# Minibinder edits against a Glaciecola YraN family protein

The target was a YraN family protein from unclassified Glaciecola.

Target sequence: MLSNQYLASNRGYTAEQKAKSYLEQHSLVFIEQNFKSKVSEIDLIMRDQEQLVFVEVKFRKNASHGSAAEQFTKSKRNKLEKAIYYYLLKNKLNAFHTSFRIDVVAIDAEKVNWIKNV

Starting minibinder: MRRRRRRLARLARLEREAQEALELFLRFMEDDADDDEDYEDWYRQADKAFDDYLSEFRKARRARREERRAR

All structures and binding effects described here were computed, and none was measured.

## 1. Candidate E15L/M29N

When E15L/M29N was introduced into the parent sequence, predicted binding to the target was weakened. In the binder's first helix, acidic Glu15 became a hydrophobic leucine and flexible, nonpolar Met29 became a short, polar asparagine. Neither the parent nor the candidate could be placed reliably on the target, so no contacts explained the result.

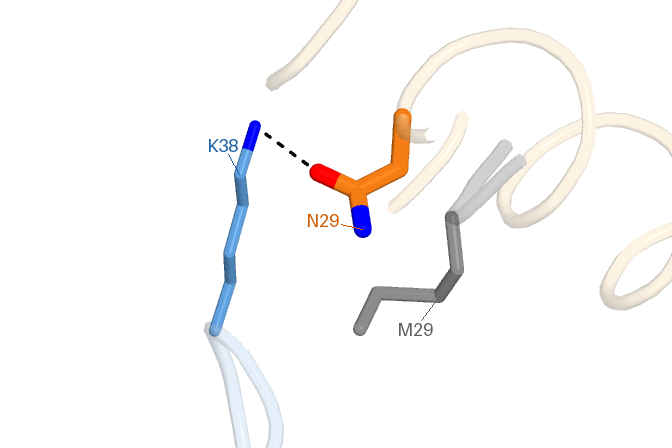
M29N near target Lys38, with the old binder laid onto the new pose; close-ups show the old side chain in gray, the new one in orange and target residues in blue. These views use one predicted model apiece and draw its polar contacts as dashes; the text counts only contacts that most of the models share.

## 2. Candidate F50Q

With F50Q, the binder ranked below the parent sequence in predicted binding. The edit replaced an aromatic ring in the second helix with a polar amide. Losing hydrophobic surface may have mattered, but there was no dependable model of either complex to confirm it.

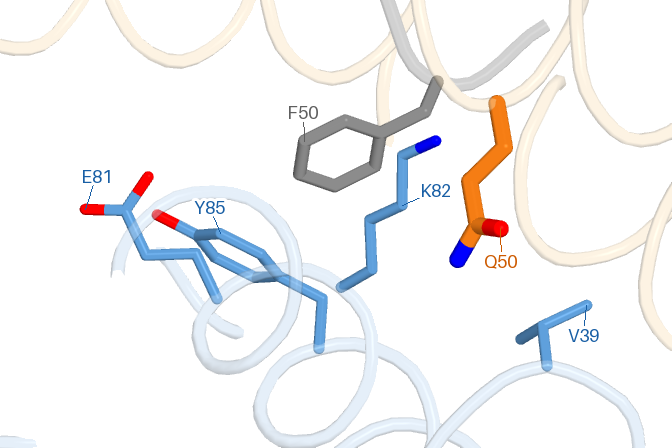
F50Q with target Val39, Glu81, Lys82 and Tyr85.

## 3. Candidate L22N/R64F

The computed effect of L22N/R64F was to reduce target engagement. The first helix lost a leucine to asparagine, which is less suited to helices, while the second exchanged a positive charge for an aromatic ring. The binding position stayed uncertain, and the two effects could not be separated.

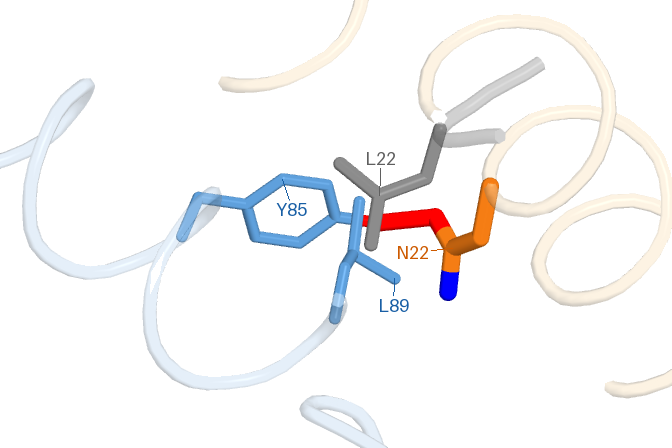
L22N beside target Tyr85 and Leu89.

## 4. Candidate A18E/L26F

The A18E/L26F variant underperformed the parent sequence in modelled binding. Both edits enlarged side chains in the first helix, and Glu18 also added a negative charge. With no trustworthy placement on the target, neither could be singled out as the cause.

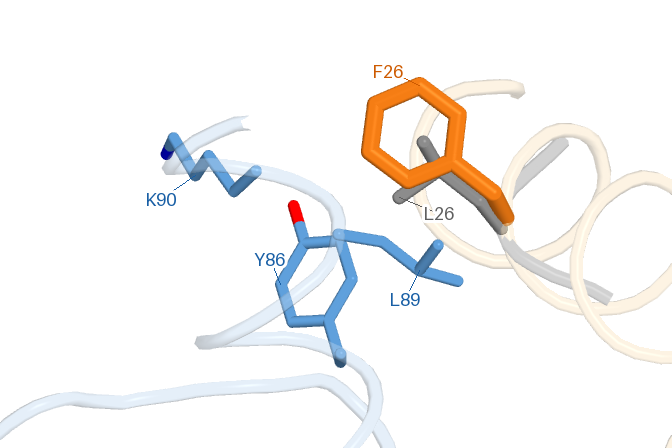
L26F with target Tyr86, Leu89 and Lys90.

## 5. Candidate A60R

The complex bearing A60R was predicted to be looser than that of the parent sequence. A small methyl group late in the second helix gave way to a long, positively charged side chain. No reliable interface emerged to explain the decline.

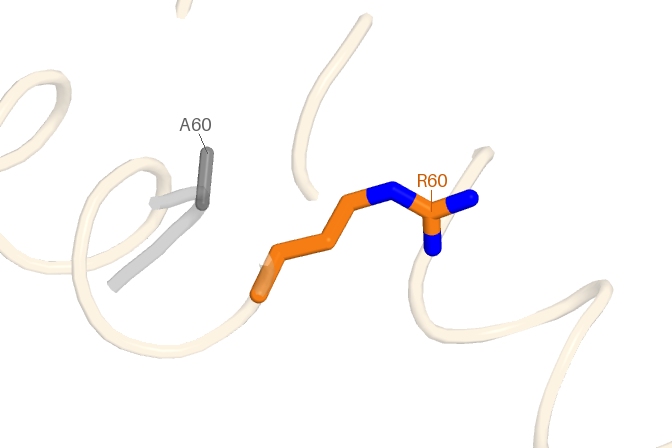
A60R, with the old binder laid onto the new pose and no target residue near enough to draw.

## 6. Candidate Q19F

Q19F was worth a look because it impaired predicted binding. Replacing polar Gln19 in the first helix with phenylalanine offered more hydrophobic surface, but this did not give the binder a well-defined place on the target.

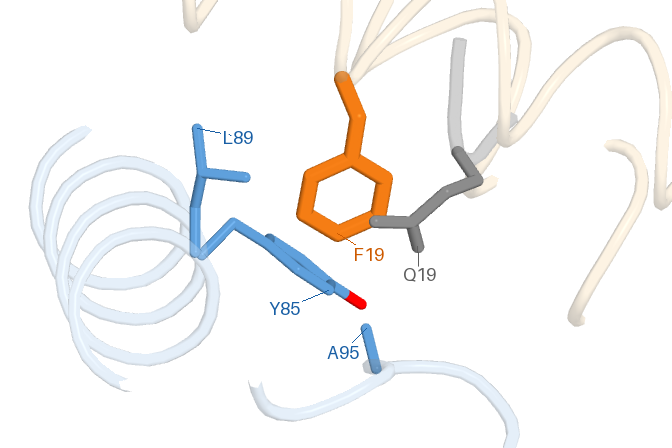
Q19F with target Tyr85, Leu89 and Ala95, the old binder laid onto the new pose.

## 7. Candidate Q19P

When Q19P was introduced, computed binding was weakened. Proline lacks the backbone NH needed for helical hydrogen bonding and may have distorted the first helix. However, phenylalanine had also done worse than glutamine here, and no dependable contacts accounted for either result.

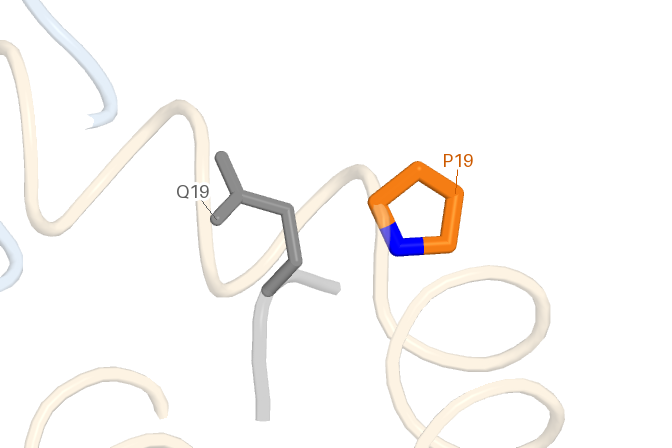
Q19P, with the old binder laid onto the new pose and no target residue within drawing range.

## 8. Candidate A18W

With A18W, the binder was predicted to rank below the parent sequence. Tryptophan needs far more room than alanine, so this first-helix position may have favored a small residue. That would fit the earlier candidate containing A18E, although the unresolved binding position left it tentative.

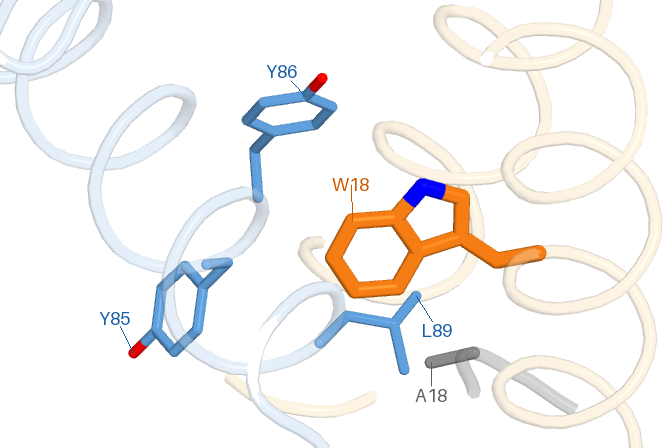
A18W with target Tyr85, Tyr86 and Leu89, the old binder laid onto the new pose.

## 9. Candidate E23K/E30F

E23K/E30F lowered modelled target engagement relative to the parent sequence. Two acidic residues left the first helix, one for a positive lysine and one for an aromatic ring. Losing negative charge could be unfavorable against a lysine-rich target, but the models were too uncertain to show this.

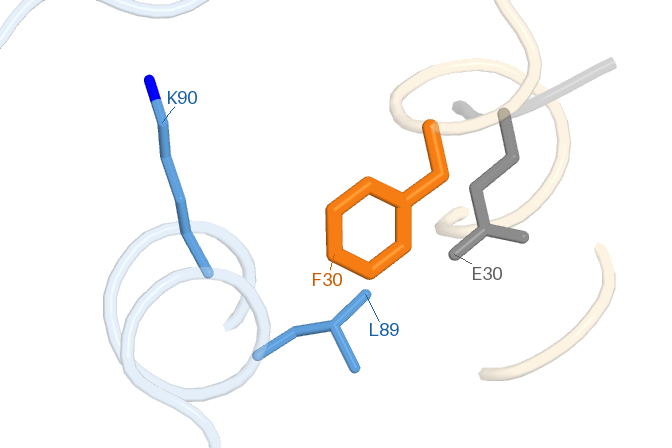
E30F near target Leu89 and Lys90, with the old binder laid onto the new pose.

## 10. Candidate D36A/A46V

The D36A/A46V variant outperformed the parent sequence in predicted binding and became the new parent. It also settled into a well-defined position on the target. Both edits lay in the second helix, where Ala36 had no consistent target contact and Val46 only grazed target Val39 and Lys82.

Alanine may have stabilized the helix better than aspartate, and valine may have added a little nonpolar surface at the interface. The sparse contacts did not fully explain the gain, and neither edit was tested alone.

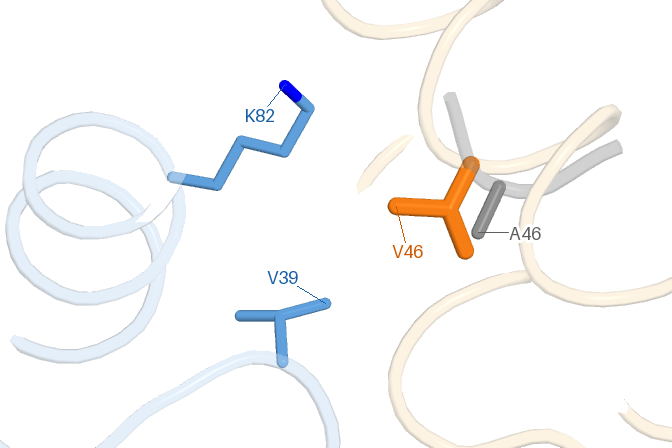
A46V with target Val39 and Lys82.

## 11. Candidate Y39R

The complex bearing Y39R was predicted to be much looser than that of the parent sequence. Binder Tyr39, in the second helix, had formed a hydrogen bond to the backbone of Lys38 in a target loop. With arginine, the binder no longer had a reliable placement. Losing that bond, or bringing a positive charge near the lysine, may have been responsible.

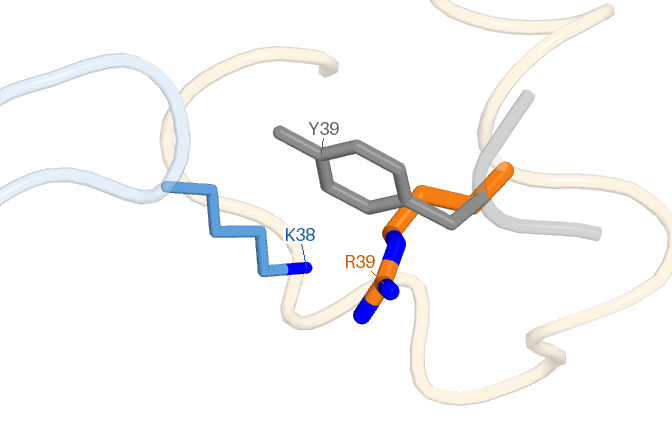
Y39R near target Lys38, with the variant laid onto the earlier design's pose.

## 12. Candidate Y53R

Y53R merited attention because it severely impaired computed binding. Binder Tyr53, in the second helix, had rested against Tyr85 on a target helix, whereas the arginine candidate had no well-defined binding position. A flexible, charged side chain was probably a poor substitute for a ring against this aromatic surface.

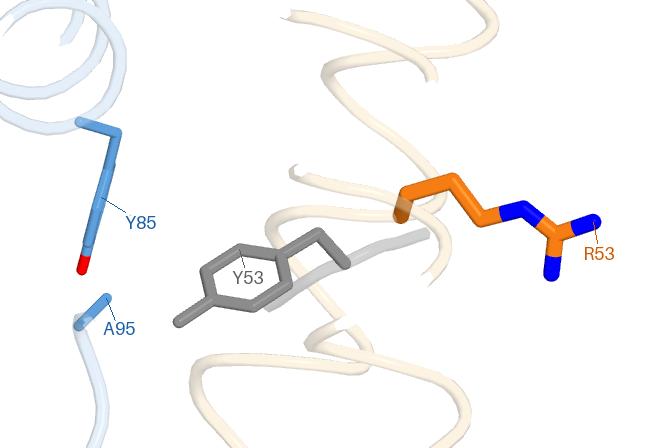
Y53R with target Tyr85 and Ala95.

## 13. Candidate D32S/Y53W

When D32S/Y53W was introduced, predicted binding was weakened. Asp32, in the binder's connecting loop, had brushed target Lys38, while serine made no lasting contact. Trp53 still lay against target Tyr85, as tyrosine had. The cost could have come from removing an acid near the lysine, from the bulkier ring, or from both.

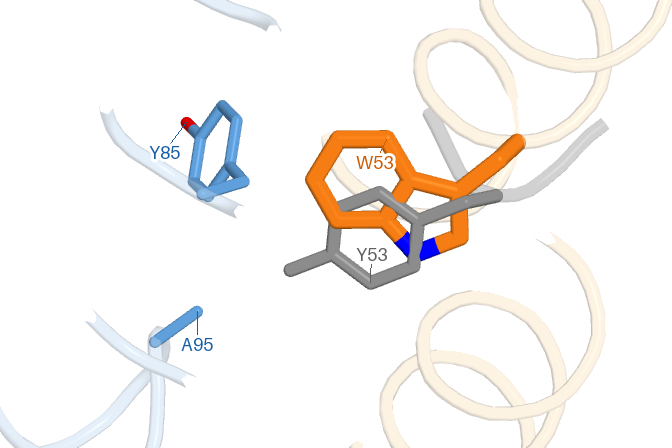
Y53W with target Tyr85 and Ala95.

## 14. Candidate L26V

With L26V, the binder ranked far above the parent sequence in predicted binding, and the edit was carried forward. Val26 in the first helix met the same target residues as leucine had, Tyr86 and Leu89.

The contacts changed elsewhere. The backbone of binder Glu30 gained a hydrogen bond to target Lys38, binder Asp32 formed a salt bridge with that lysine, and binder Val46 settled against target Lys82. Meanwhile, binder Leu22 left target Tyr85, and binder Tyr39 lost its backbone partner at Lys38. The shorter side chain may have let the binder seat itself better while keeping a hydrophobic contact. That reading was also consistent with the poorer result of the pair containing bulky L26F.

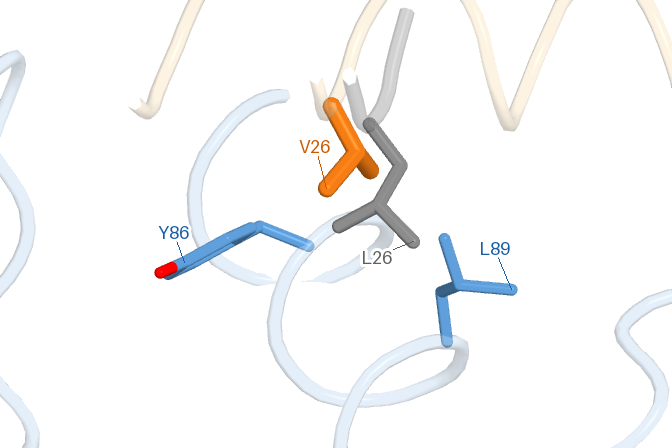
L26V with target Tyr86 and Leu89.

## 15. Candidate F57L

The modelled effect of F57L on target engagement was negligible, and the parent sequence was retained. Phe57 in the binder's second helix had contacted target Ala95 and Phe96, while leucine contacted Tyr85 and Phe96. An aliphatic side chain therefore seemed able to cover this hydrophobic patch about as well as a ring. The salt bridge from binder Asp32 to target Lys38 disappeared without an evident net cost.

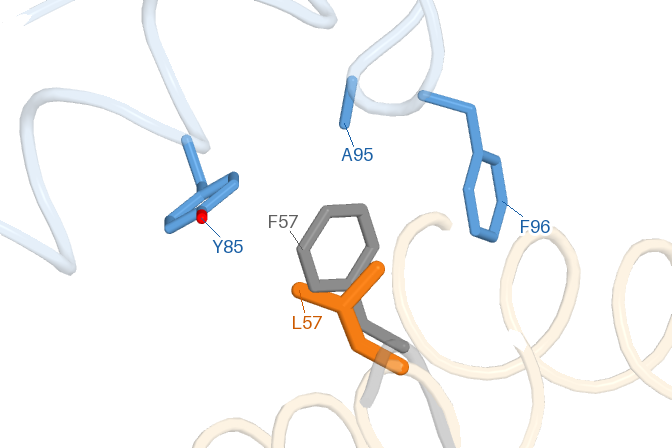
F57L with target Tyr85, Ala95 and Phe96.

## 16. Candidate L54N

The L54N variant underperformed the parent sequence in computed binding. Leu54 in the second helix had only skimmed target Tyr85, and asparagine kept no regular target contact. Farther away, target Lys38 lost both its hydrogen bond to the binder's Glu30 backbone and its salt bridge to Asp32. Leucine may have mattered more for supporting the helix and the binder's orientation than for its light direct contact.

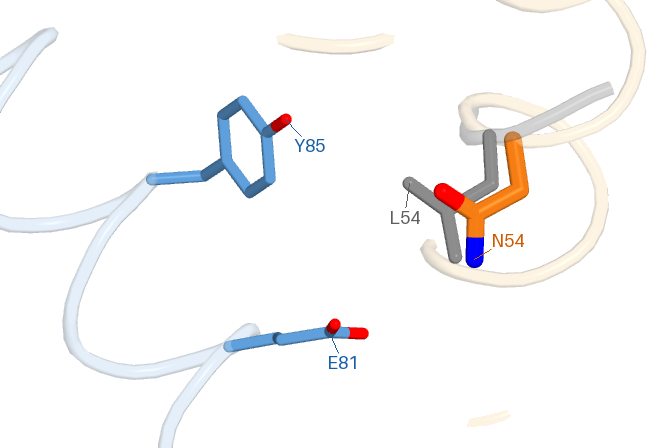
L54N with target Glu81 and Tyr85.

## 17. Candidate F50E

The complex bearing F50E was expected to be far looser than that of the parent sequence. Binder Phe50 had nestled against target Glu81, Lys82 and Tyr85, and with glutamate the binder could no longer be placed reliably. The ring probably covered Tyr85 and the nonpolar stems of the charged residues, which glutamate would do poorly while also risking repulsion from Glu81. The earlier decline with neutral F50Q suggested that charge was not the only problem.

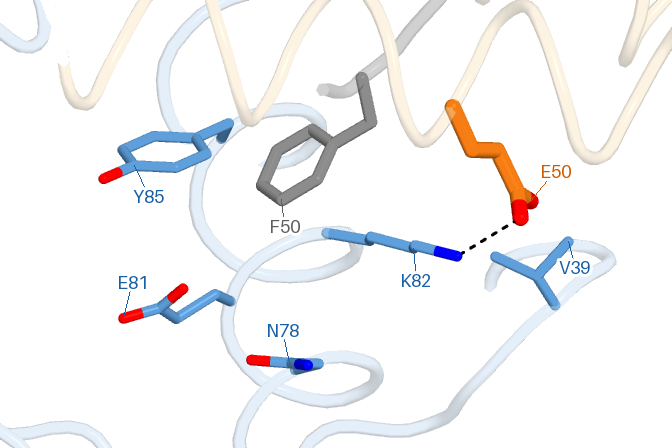
F50E with target Val39, Asn78, Glu81, Lys82 and Tyr85.

## 18. Candidate Y53F

Y53F was worth a look because it improved predicted binding, and it was kept. Phe53 preserved the contact with target Tyr85 while dropping the hydroxyl group. Elsewhere, binder Glu23 came against target Leu89 and binder Arg61 against target Phe96. Taken with the arginine and tryptophan candidates, this suggested a preference for a moderately sized, nonpolar ring at position 53.

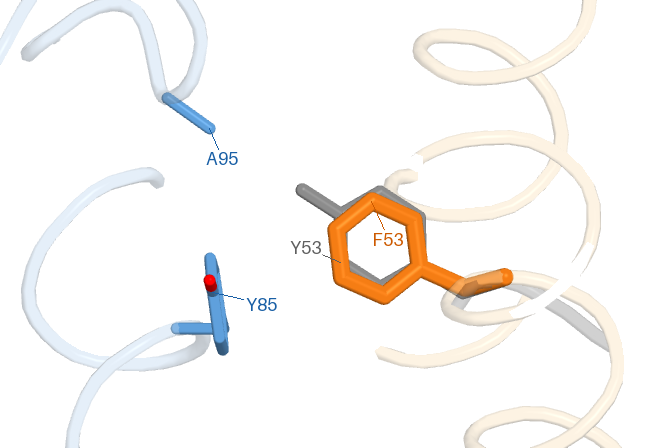
Y53F with target Tyr85 and Ala95.

## The resulting design

The best design carried L26V/D36A/A46V/Y53F. Its predicted binding was far better than that of the starting minibinder, and its interface was modelled with confidence.

Final sequence: MRRRRRRLARLARLEREAQEALELFVRFMEDDADDAEDYEDWYRQVDKAFDDFLSEFRKARRARREERRAR

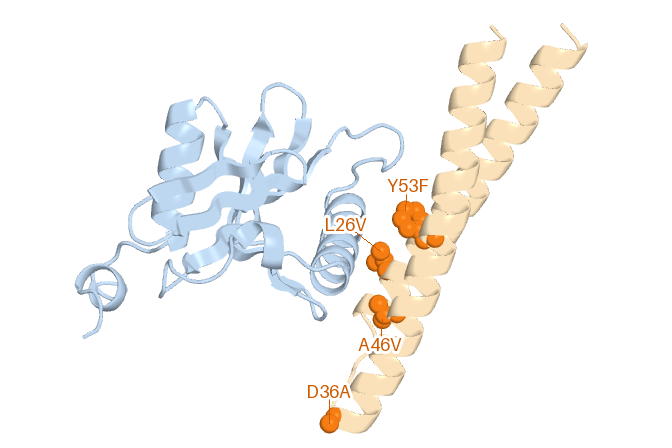
The whole final complex, with the target in pale blue, the binder in pale orange and the side chains that differ from the start as orange spheres.

## What the predictions favored for this target

The predictions favored hydrophobic coverage of the target helix bearing Tyr85, Tyr86 and Leu89. Binder Phe50 and Phe53 lay against Tyr85, and phenylalanine was the best residue tried at both positions. Binder Leu22, Glu23, Phe25, Val26 and Met29 covered Tyr86 and Leu89 between them, with compact valine strongly preferred to leucine at position 26. Target Phe96 was surrounded by binder Glu15, Ala18, Phe57, Ala60 and Arg61. Position 57 accepted phenylalanine or leucine, while enlarging either alanine had scored no gain in the starting design.

Polar contacts to the target's lysines bordered this core. Binder Glu30 formed a salt bridge with Lys90 and a hydrogen bond with Tyr86. Binder Asp47 paired with Lys82, which also met Val46 and hydrogen-bonded to Tyr43. At the target loop, binder Asp31 made a backbone hydrogen bond to Lys38, and Trp42 lay against Lys38 and Val39. Most of these roles were seen in the model without being isolated by an edit.

The predictions argued against arginine at binder positions 39 and 53, polar or acidic replacements for Phe50, and asparagine in place of Leu54. Overall, they favored acids facing the target's lysines and modestly sized hydrophobic side chains at the core, where trimming a residue helped more than adding bulk.